The target is the pre-mRNA-splicing factor ISY1 homolog, or a portion of it: MPHSQERRPFLASECNELPKAEKWRRQIISEISKKVAQIQNAGLGEFKIRDLNDEINKLLREKGHWEVRIKELGGPDYRVRI

The starting binder is a nanobody: EVKLVESGGGLVQPGGSLRLSCAASGSISSLLKVGWYRQTPGKQRDLVADIMSFGIINYGDSVKGRFTISRDNTKNTVYLQMNSLKPEDTAVYYCYGDSLHYGAYWGQGTQVTVSS

Structure prediction before any mutation:
């Protein structure tokens, strides 16, 4: 069974359980970490580097949406850590 | 964990230059992304420039070619060199960092006013 057994909702607003929202945030962090590791390896072409960077930024935006949802559900405010 | 403090804002005439600094209290090299956003009253914060931990730099379209972001990890500082300033660049400029795991950090903001 490939990657489809438990899918992250497209909209964070569809998730109403704080533990699940935290799990989805951690999943996004894991995806970002893998791509950061890839982009730091030598030998990548310029096109692949650009694609990885674009993907990382897209995932960072999605992480932000989940962080808003986590706050709405009573979790920590990851968007403001001052 | 990480505190960000901006400095270098002020009043400048069109065509002038300013250099903003953002000093970090923690290790800036531990942040996945650091950079600058700006905000005018009644609007959302807009990306000005950022640097990824792996060195890729992104600029907002309206500042490309005029602004330069850099960082010095040994001084725990991010810089924004702003040249050829226009009245449209008037805003509060915020230093920003994303730690990935622990969330985002914002500075208090520094006002930049470009006026004749």
């Amino acid at each position: 069974m490939p990657h489809s057994q438990e899918r992250r909702p497209f909209l964070a607003s569809e998730c109403n359980e704080l533990p699940k929202a935290e799990k989805w945030r951690r999943q996004i962090i894991s995806e970002i970490s893998k791509k950061v590791a890839q982009i730091q390896n030598a030998g990548l072409g310029e096109f692949k580097i650009r694609d990885l960077n674009d993907e990382i930024n897209k995932l960072l935006r999605e992480k932000g949406h989940w962080e808003v949802r986590i706050k709405e559900l009573g979790g920590p405010d990851y968007r403001v850590r001052i | 964990e990480v505190k960000l403090v901006e400095s270098g804002g002020g009043l400048v005439q069109p065509g002038g230059s300013l250099r903003l600094s953002c000093a970090a209290s923690g290790s800036i090299s531990s942040l996945l992304k650091v950079g600058w956003y700006r905000q005018t009253p009644g609007k959302q914060r807009d990306l000005v420039a950022d640097i990824m931990s792996f060195g890729i730099i992104n600029y907002g379209d309206s500042v490309k070619g005029r602004f330069t972001i850099s960082r010095d990890n040994t001084k725990n500082t991010v810089y924004l060199q702003m040249n050829s300033l226009k009245p449209e660049d008037t805003a509060v400029y915020y230093c920003y960092g994303d730690s990935l795991h622990y969330g985002a950090y914002w500075g208090q903001g520094t006002q930049v006013t470009v006026s004749s």

Residues are numbered sequentially along each chain, not by an antibody scheme. The target site has a helical face, where hydrophobic I29, I32, V36, I39, I56 and L60 lie among polar R25, N53, N57 and K63, and a loop running from Y78 to I82. The binder's CDR1 and CDR2 loops meet the helices, while CDR3 reaches both parts.

All structures and outcomes here are computed, so experiments might tell a different story.

## Candidate 1: Y102E + G103W

In CDR3, Y102 makes a backbone hydrogen bond to target R81, and G103 only grazes the target. Under this variant, binding is predicted to be strongly disfavored relative to the start. W103 rests against target Y78 and R81, but E102 bonds to target R25, and binder L100 loses its own R25 bond and its packing on target K63. The new residues may distort the loop.

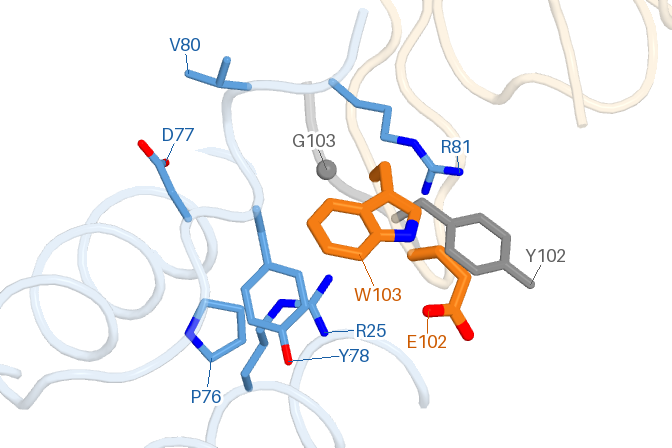
G103W + Y102E, with old side chains gray, new ones orange, and target residues including R25, Y78 and R81 blue. Only one of the repeated predictions is pictured each time, with dashes for its possible hydrogen bonds; the text goes by what most predictions agree on, which may be fewer bonds.

## Candidate 2: M52K + F54L

In CDR2, F54 sits against target V36, I39 and I56, while M52 brushes the surface around target L60. The predicted effect is much weaker binding. No reliable pose emerges, though adding charge and removing a ring could both suit this greasy patch poorly.

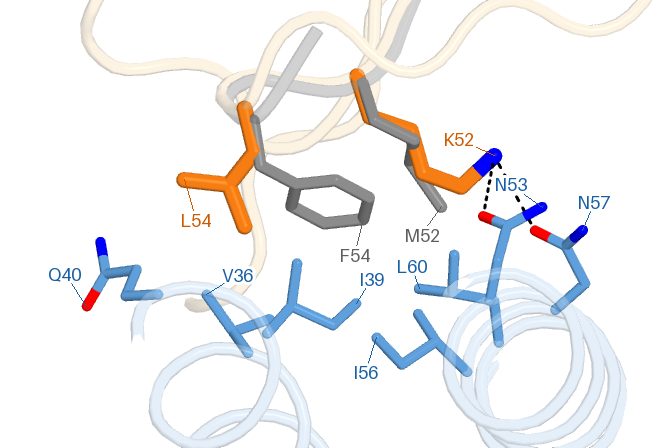
F54L + M52K beside target V36, I39, I56 and L60.

## Candidate 3: F54Y + Y102K + A104S

F54 covers that same patch, Y102 bonds to target R81, and A104 pairs with the backbone of target Y78 and R81. The trio is predicted to improve binding, and becomes the running best. Y54 keeps the ring's packing and adds a hydrogen bond to target N53, while K102 and S104 lose their R81 bonds. Tyrosine is a plausible source of the gain, but is not tested alone.

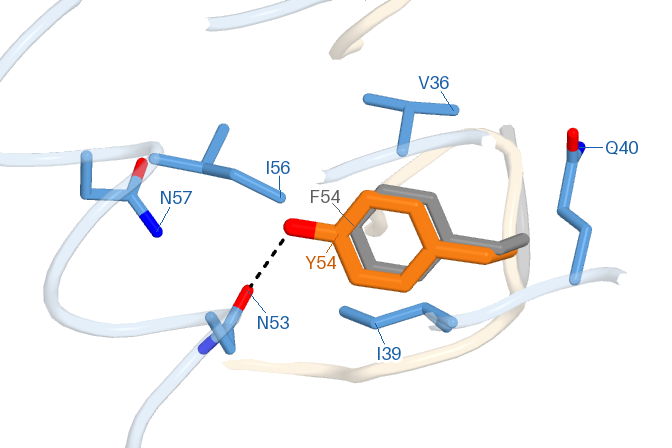
F54Y beside target V36, I39, N53 and I56.

## Candidate 4: K33S + G103A

K33 in CDR1 hydrogen-bonds to target N57, and G103 lies lightly against the target loop. In the model, these mutations strongly disfavor binding. The complex cannot be placed confidently, so the shorter side chain and the loss of glycine's flexibility both remain suspects.

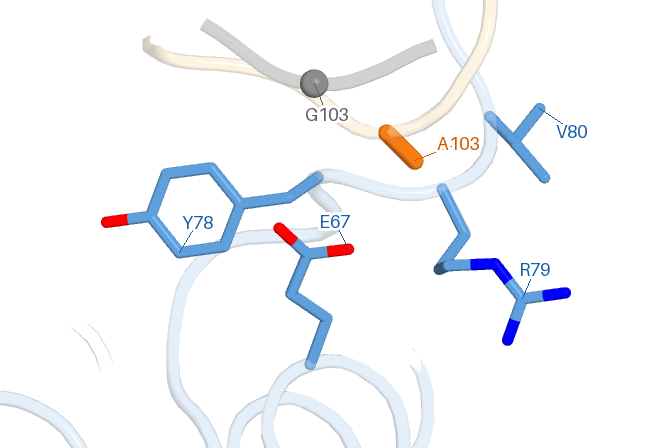
G103A overlaid on the earlier design's pose, near target Y78, R79 and V80.

## Candidate 5: I56V + D98L + S104R

Binder I56 touches target I49 and N53, D98 forms a salt bridge with target K63, and S104 pairs with target Y78. Basically, predicted binding goes nowhere, and the running best stays. L98 finds target L60, while R104 adds a backbone bond to target R81 but sits near positively charged R79. The salt bridge, the I49 contact and binder K33's hydrogen bond disappear, so gains and losses may cancel.

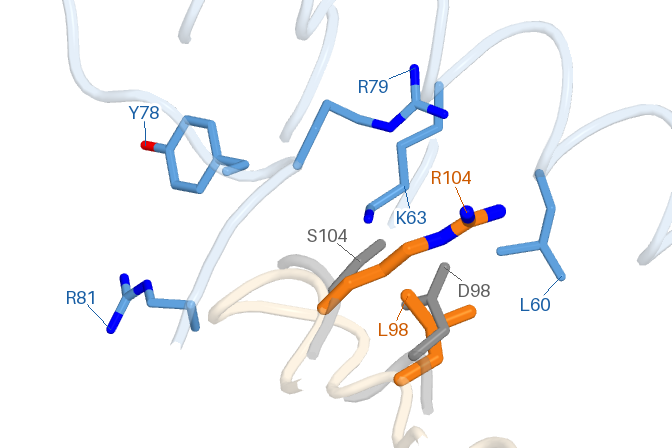
S104R + D98L with target L60, K63, R79 and R81.

## Candidate 6: H101R

H101 in CDR3 leans on target I29 and makes a backbone hydrogen bond to target R25. Given arginine here, the binder is expected to bind better, and the mutation is kept. The R25 bond persists and the I29 packing goes, so the contacts do not explain the gain.

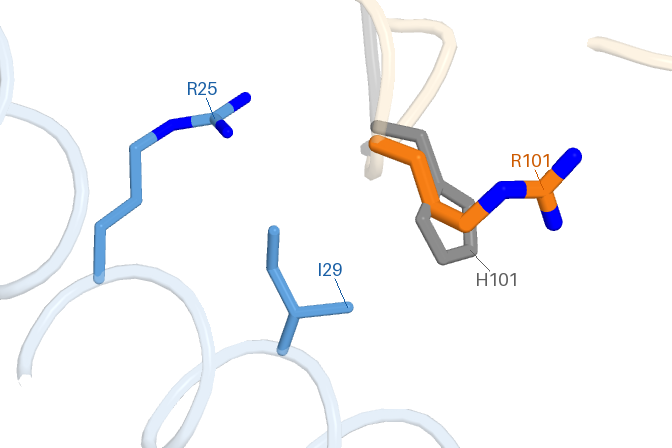
H101R beside target R25 and I29.

## Candidate 7: Y54G + I56M

Binder Y54 covers the hydrophobic patch, and both it and binder I56 contact target N53. With this pair, the interaction is expected to be heavily disfavored. G54 makes no lasting contact, and although M56 reaches target I49 and R50, that apparently cannot replace the ring.

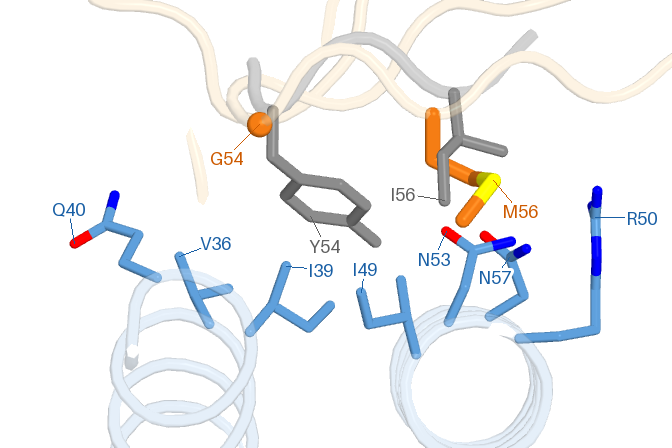
Y54G + I56M with target V36, I39, I49 and N53.

## Candidate 8: Y54V + I56V + Y105R

The same CDR2 positions change along with Y105, which lies against target R81. Computed binding becomes far weaker. V54 touches target I39 and Q40 but misses V36, N53 and I56, while R105 only skims target V80. Either lost ring could matter, as could binder R45 now sitting near the like charge of target R81.

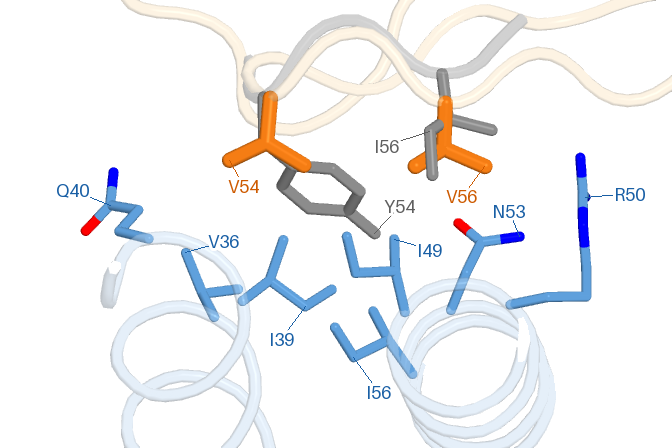
Y54V + I56V with target I39, Q40 and N53.

## Candidate 9: Y54L + I56T + D98R

Binder Y54 and I56 both meet target N53, and D98 pairs with target K63. This combination is predicted to impair binding severely. There is no trustworthy pose to inspect, but losing the ring and putting arginine near a lysine are both plausible costs.

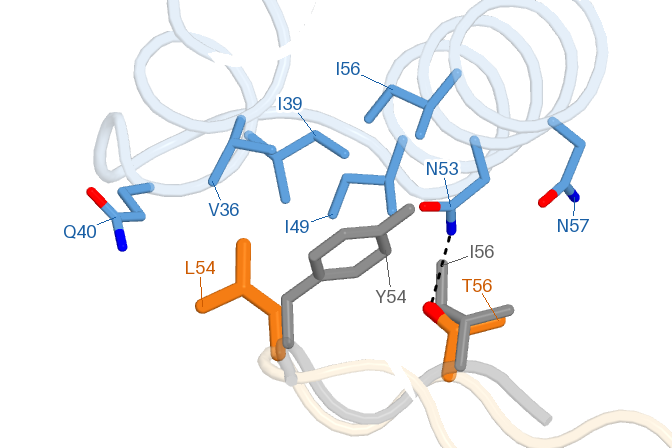
Y54L + I56T near target V36, I39 and N53.

## Candidate 10: I56D + S104A

Binder I56 rests on target N53, and S104 now pairs with the backbone of both target Y78 and R81. These mutations disfavor binding in the model. A104 keeps the same contacts and D56 gains a hydrogen bond to N53, while binder K33 loses its bond to target N57. The cost of partly burying aspartate's charge may outweigh its new bond.

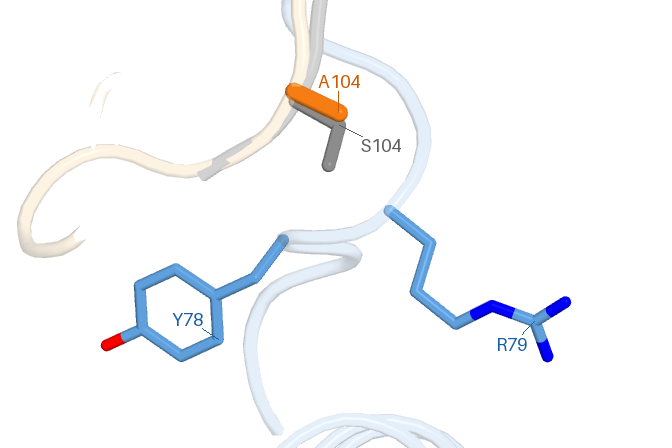
S104A beside target Y78 and R79.

## Candidate 11: Y105D

Y105, at the end of CDR3, lies against target R81. Swapping it essentially leaves predicted binding where it was, and tyrosine stays. D105 touches target V80, R81 and I82, which suggests this position can make useful contact without a ring.

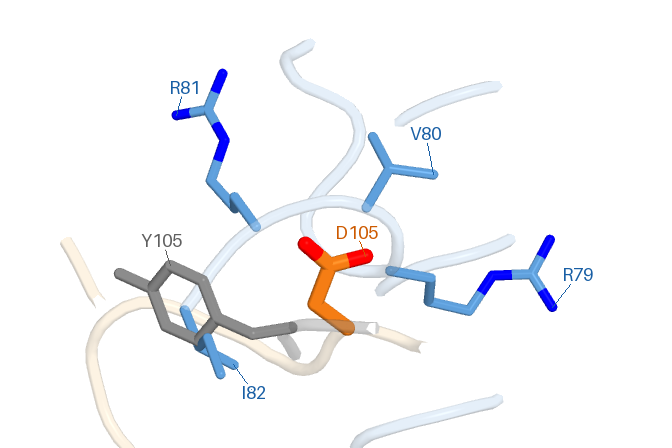
Y105D beside target V80, R81 and I82.

## Candidate 12: S104M

S104 bonds to target Y78 and R81 and touches R79. With methionine, the binder is expected to bind no differently, so serine stays. All those contacts survive, probably because bonds between backbones ask little of the side chain.

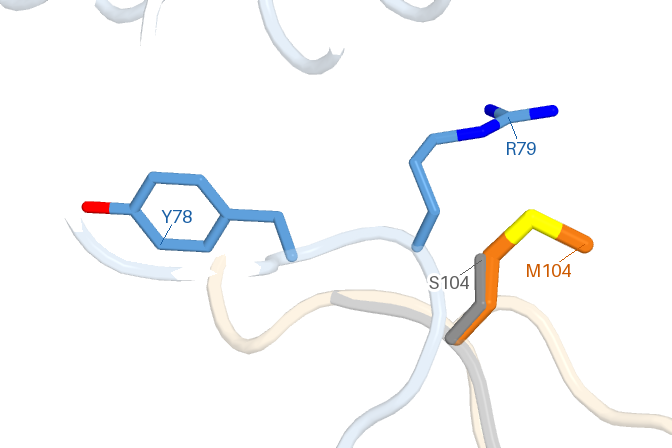
S104M beside target Y78 and R79.

## Candidate 13: Y54L + I56T + R101H

Binder Y54 and I56 contact the helices around target N53, and R101 bonds to target R25. Under this variant, modelled binding is strongly disfavored. T56 hydrogen-bonds to N53 and H101 keeps the R25 bond, but L54 reaches only target I39 and Q40. Poorer coverage of the patch probably adds to the cost of undoing H101R.

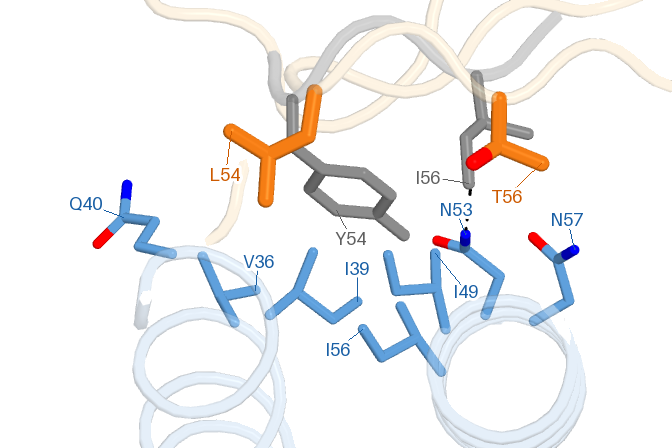
Y54L + I56T with target I39, Q40 and N53.

## Candidate 14: Y54S + R101Y

Y54 spans target V36, I39, N53 and I56, while R101 has its backbone bond to target R25. The expected effect is much weaker binding. S54 retains only I39. Y101 picks up target I29, which seems too little to compensate.

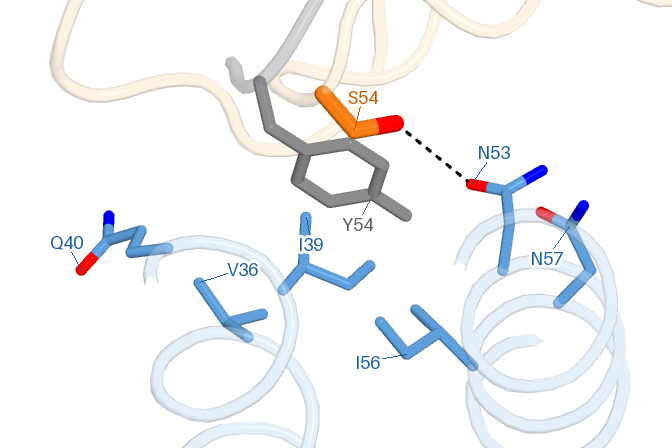
Y54S beside target V36, I39, N53 and I56.

## Candidate 15: S53I + D98L

S53 in CDR2 has no stable target contact, and D98 holds the salt bridge to target K63. The pair is predicted to improve binding, and becomes the running best. L98 settles against target L60 and I53 grazes target V36 and Q40, while binder K33 loses its hydrogen bond. Added hydrophobic contact may be the reason, but D98L was also part of a tie in candidate 5, and neither mutation is tested alone.

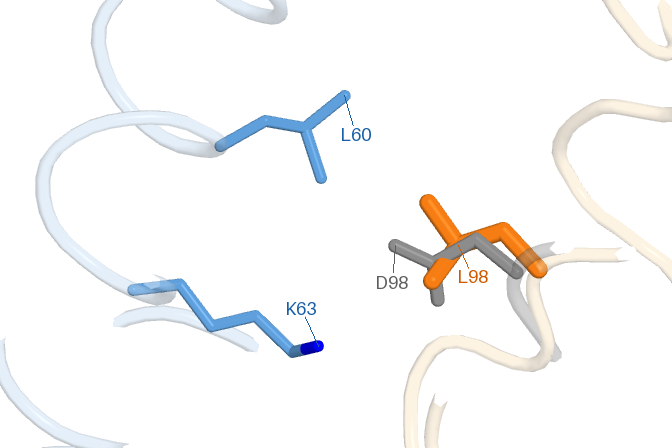
D98L beside target L60 and K63.

## Candidate 16: I53T + L100Q

I53 makes only glancing contact, whereas L100 nestles against target I29, I32 and K63 and makes backbone bonds to target R25 and K63. These mutations are predicted to disfavor binding sharply. No dependable pose results, but polar glutamine is plausibly a poor match for the target's isoleucines.

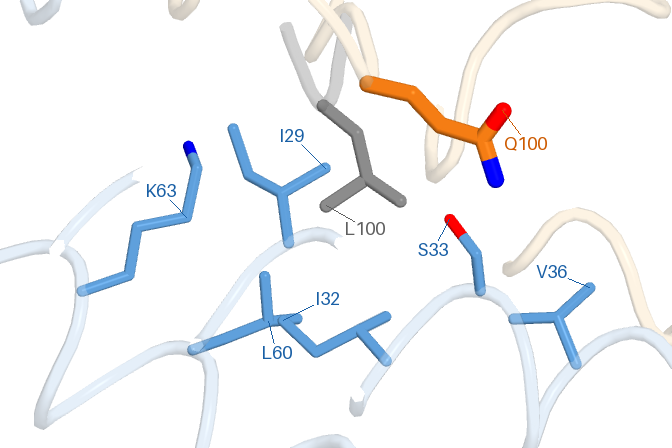
L100Q overlaid on the earlier design's pose, near target I29, I32 and K63.

## The final design

Candidate 15 is the overall best. It carries S53I + F54Y + D98L + H101R + Y102K + A104S, has a confidently modelled interface, and is predicted to bind far better than the start.

Its sequence is: EVKLVESGGGLVQPGGSLRLSCAASGSISSLLKVGWYRQTPGKQRDLVADIMIYGIINYGDSVKGRFTISRDNTKNTVYLQMNSLKPEDTAVYYCYGLSLRKGSYWGQGTQVTVSS

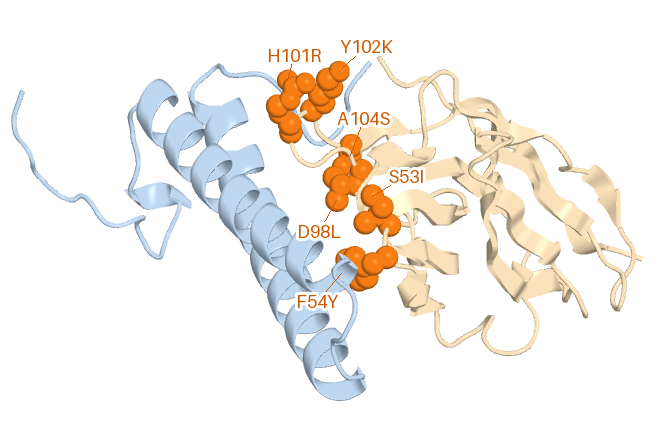
The final complex, with the target pale blue, the binder pale orange, and side chains that differ from the start as orange spheres.

## What this target wants

On the helices, the predictions favor an aromatic ring at binder position 54, especially tyrosine, which covers target V36, I39 and I56 while bonding to N53. They also favor leucine at 100 against target I29 and I32, and the hydrophobic pair I53 and L98, with L98 joining binder L32 on target L60. Binder I56 supports the contact with target N53. The best design does without the salt bridge to target K63 and the hydrogen bond to target N57.

Much of the remaining interface relies on backbone hydrogen bonds, from binder positions 100 to 102, 104 and 106 to target R25, K63 and the loop. Arginine is preferred to histidine at 101, while 104 tolerates methionine and 105 tolerates aspartate.

The predictions argue against small or aliphatic residues at 54, a polar residue at 100, charge at 52 or 56, and replacing G103. Each of these was tried only alongside other mutations, so the repeated losses at position 54 make the firmest warning.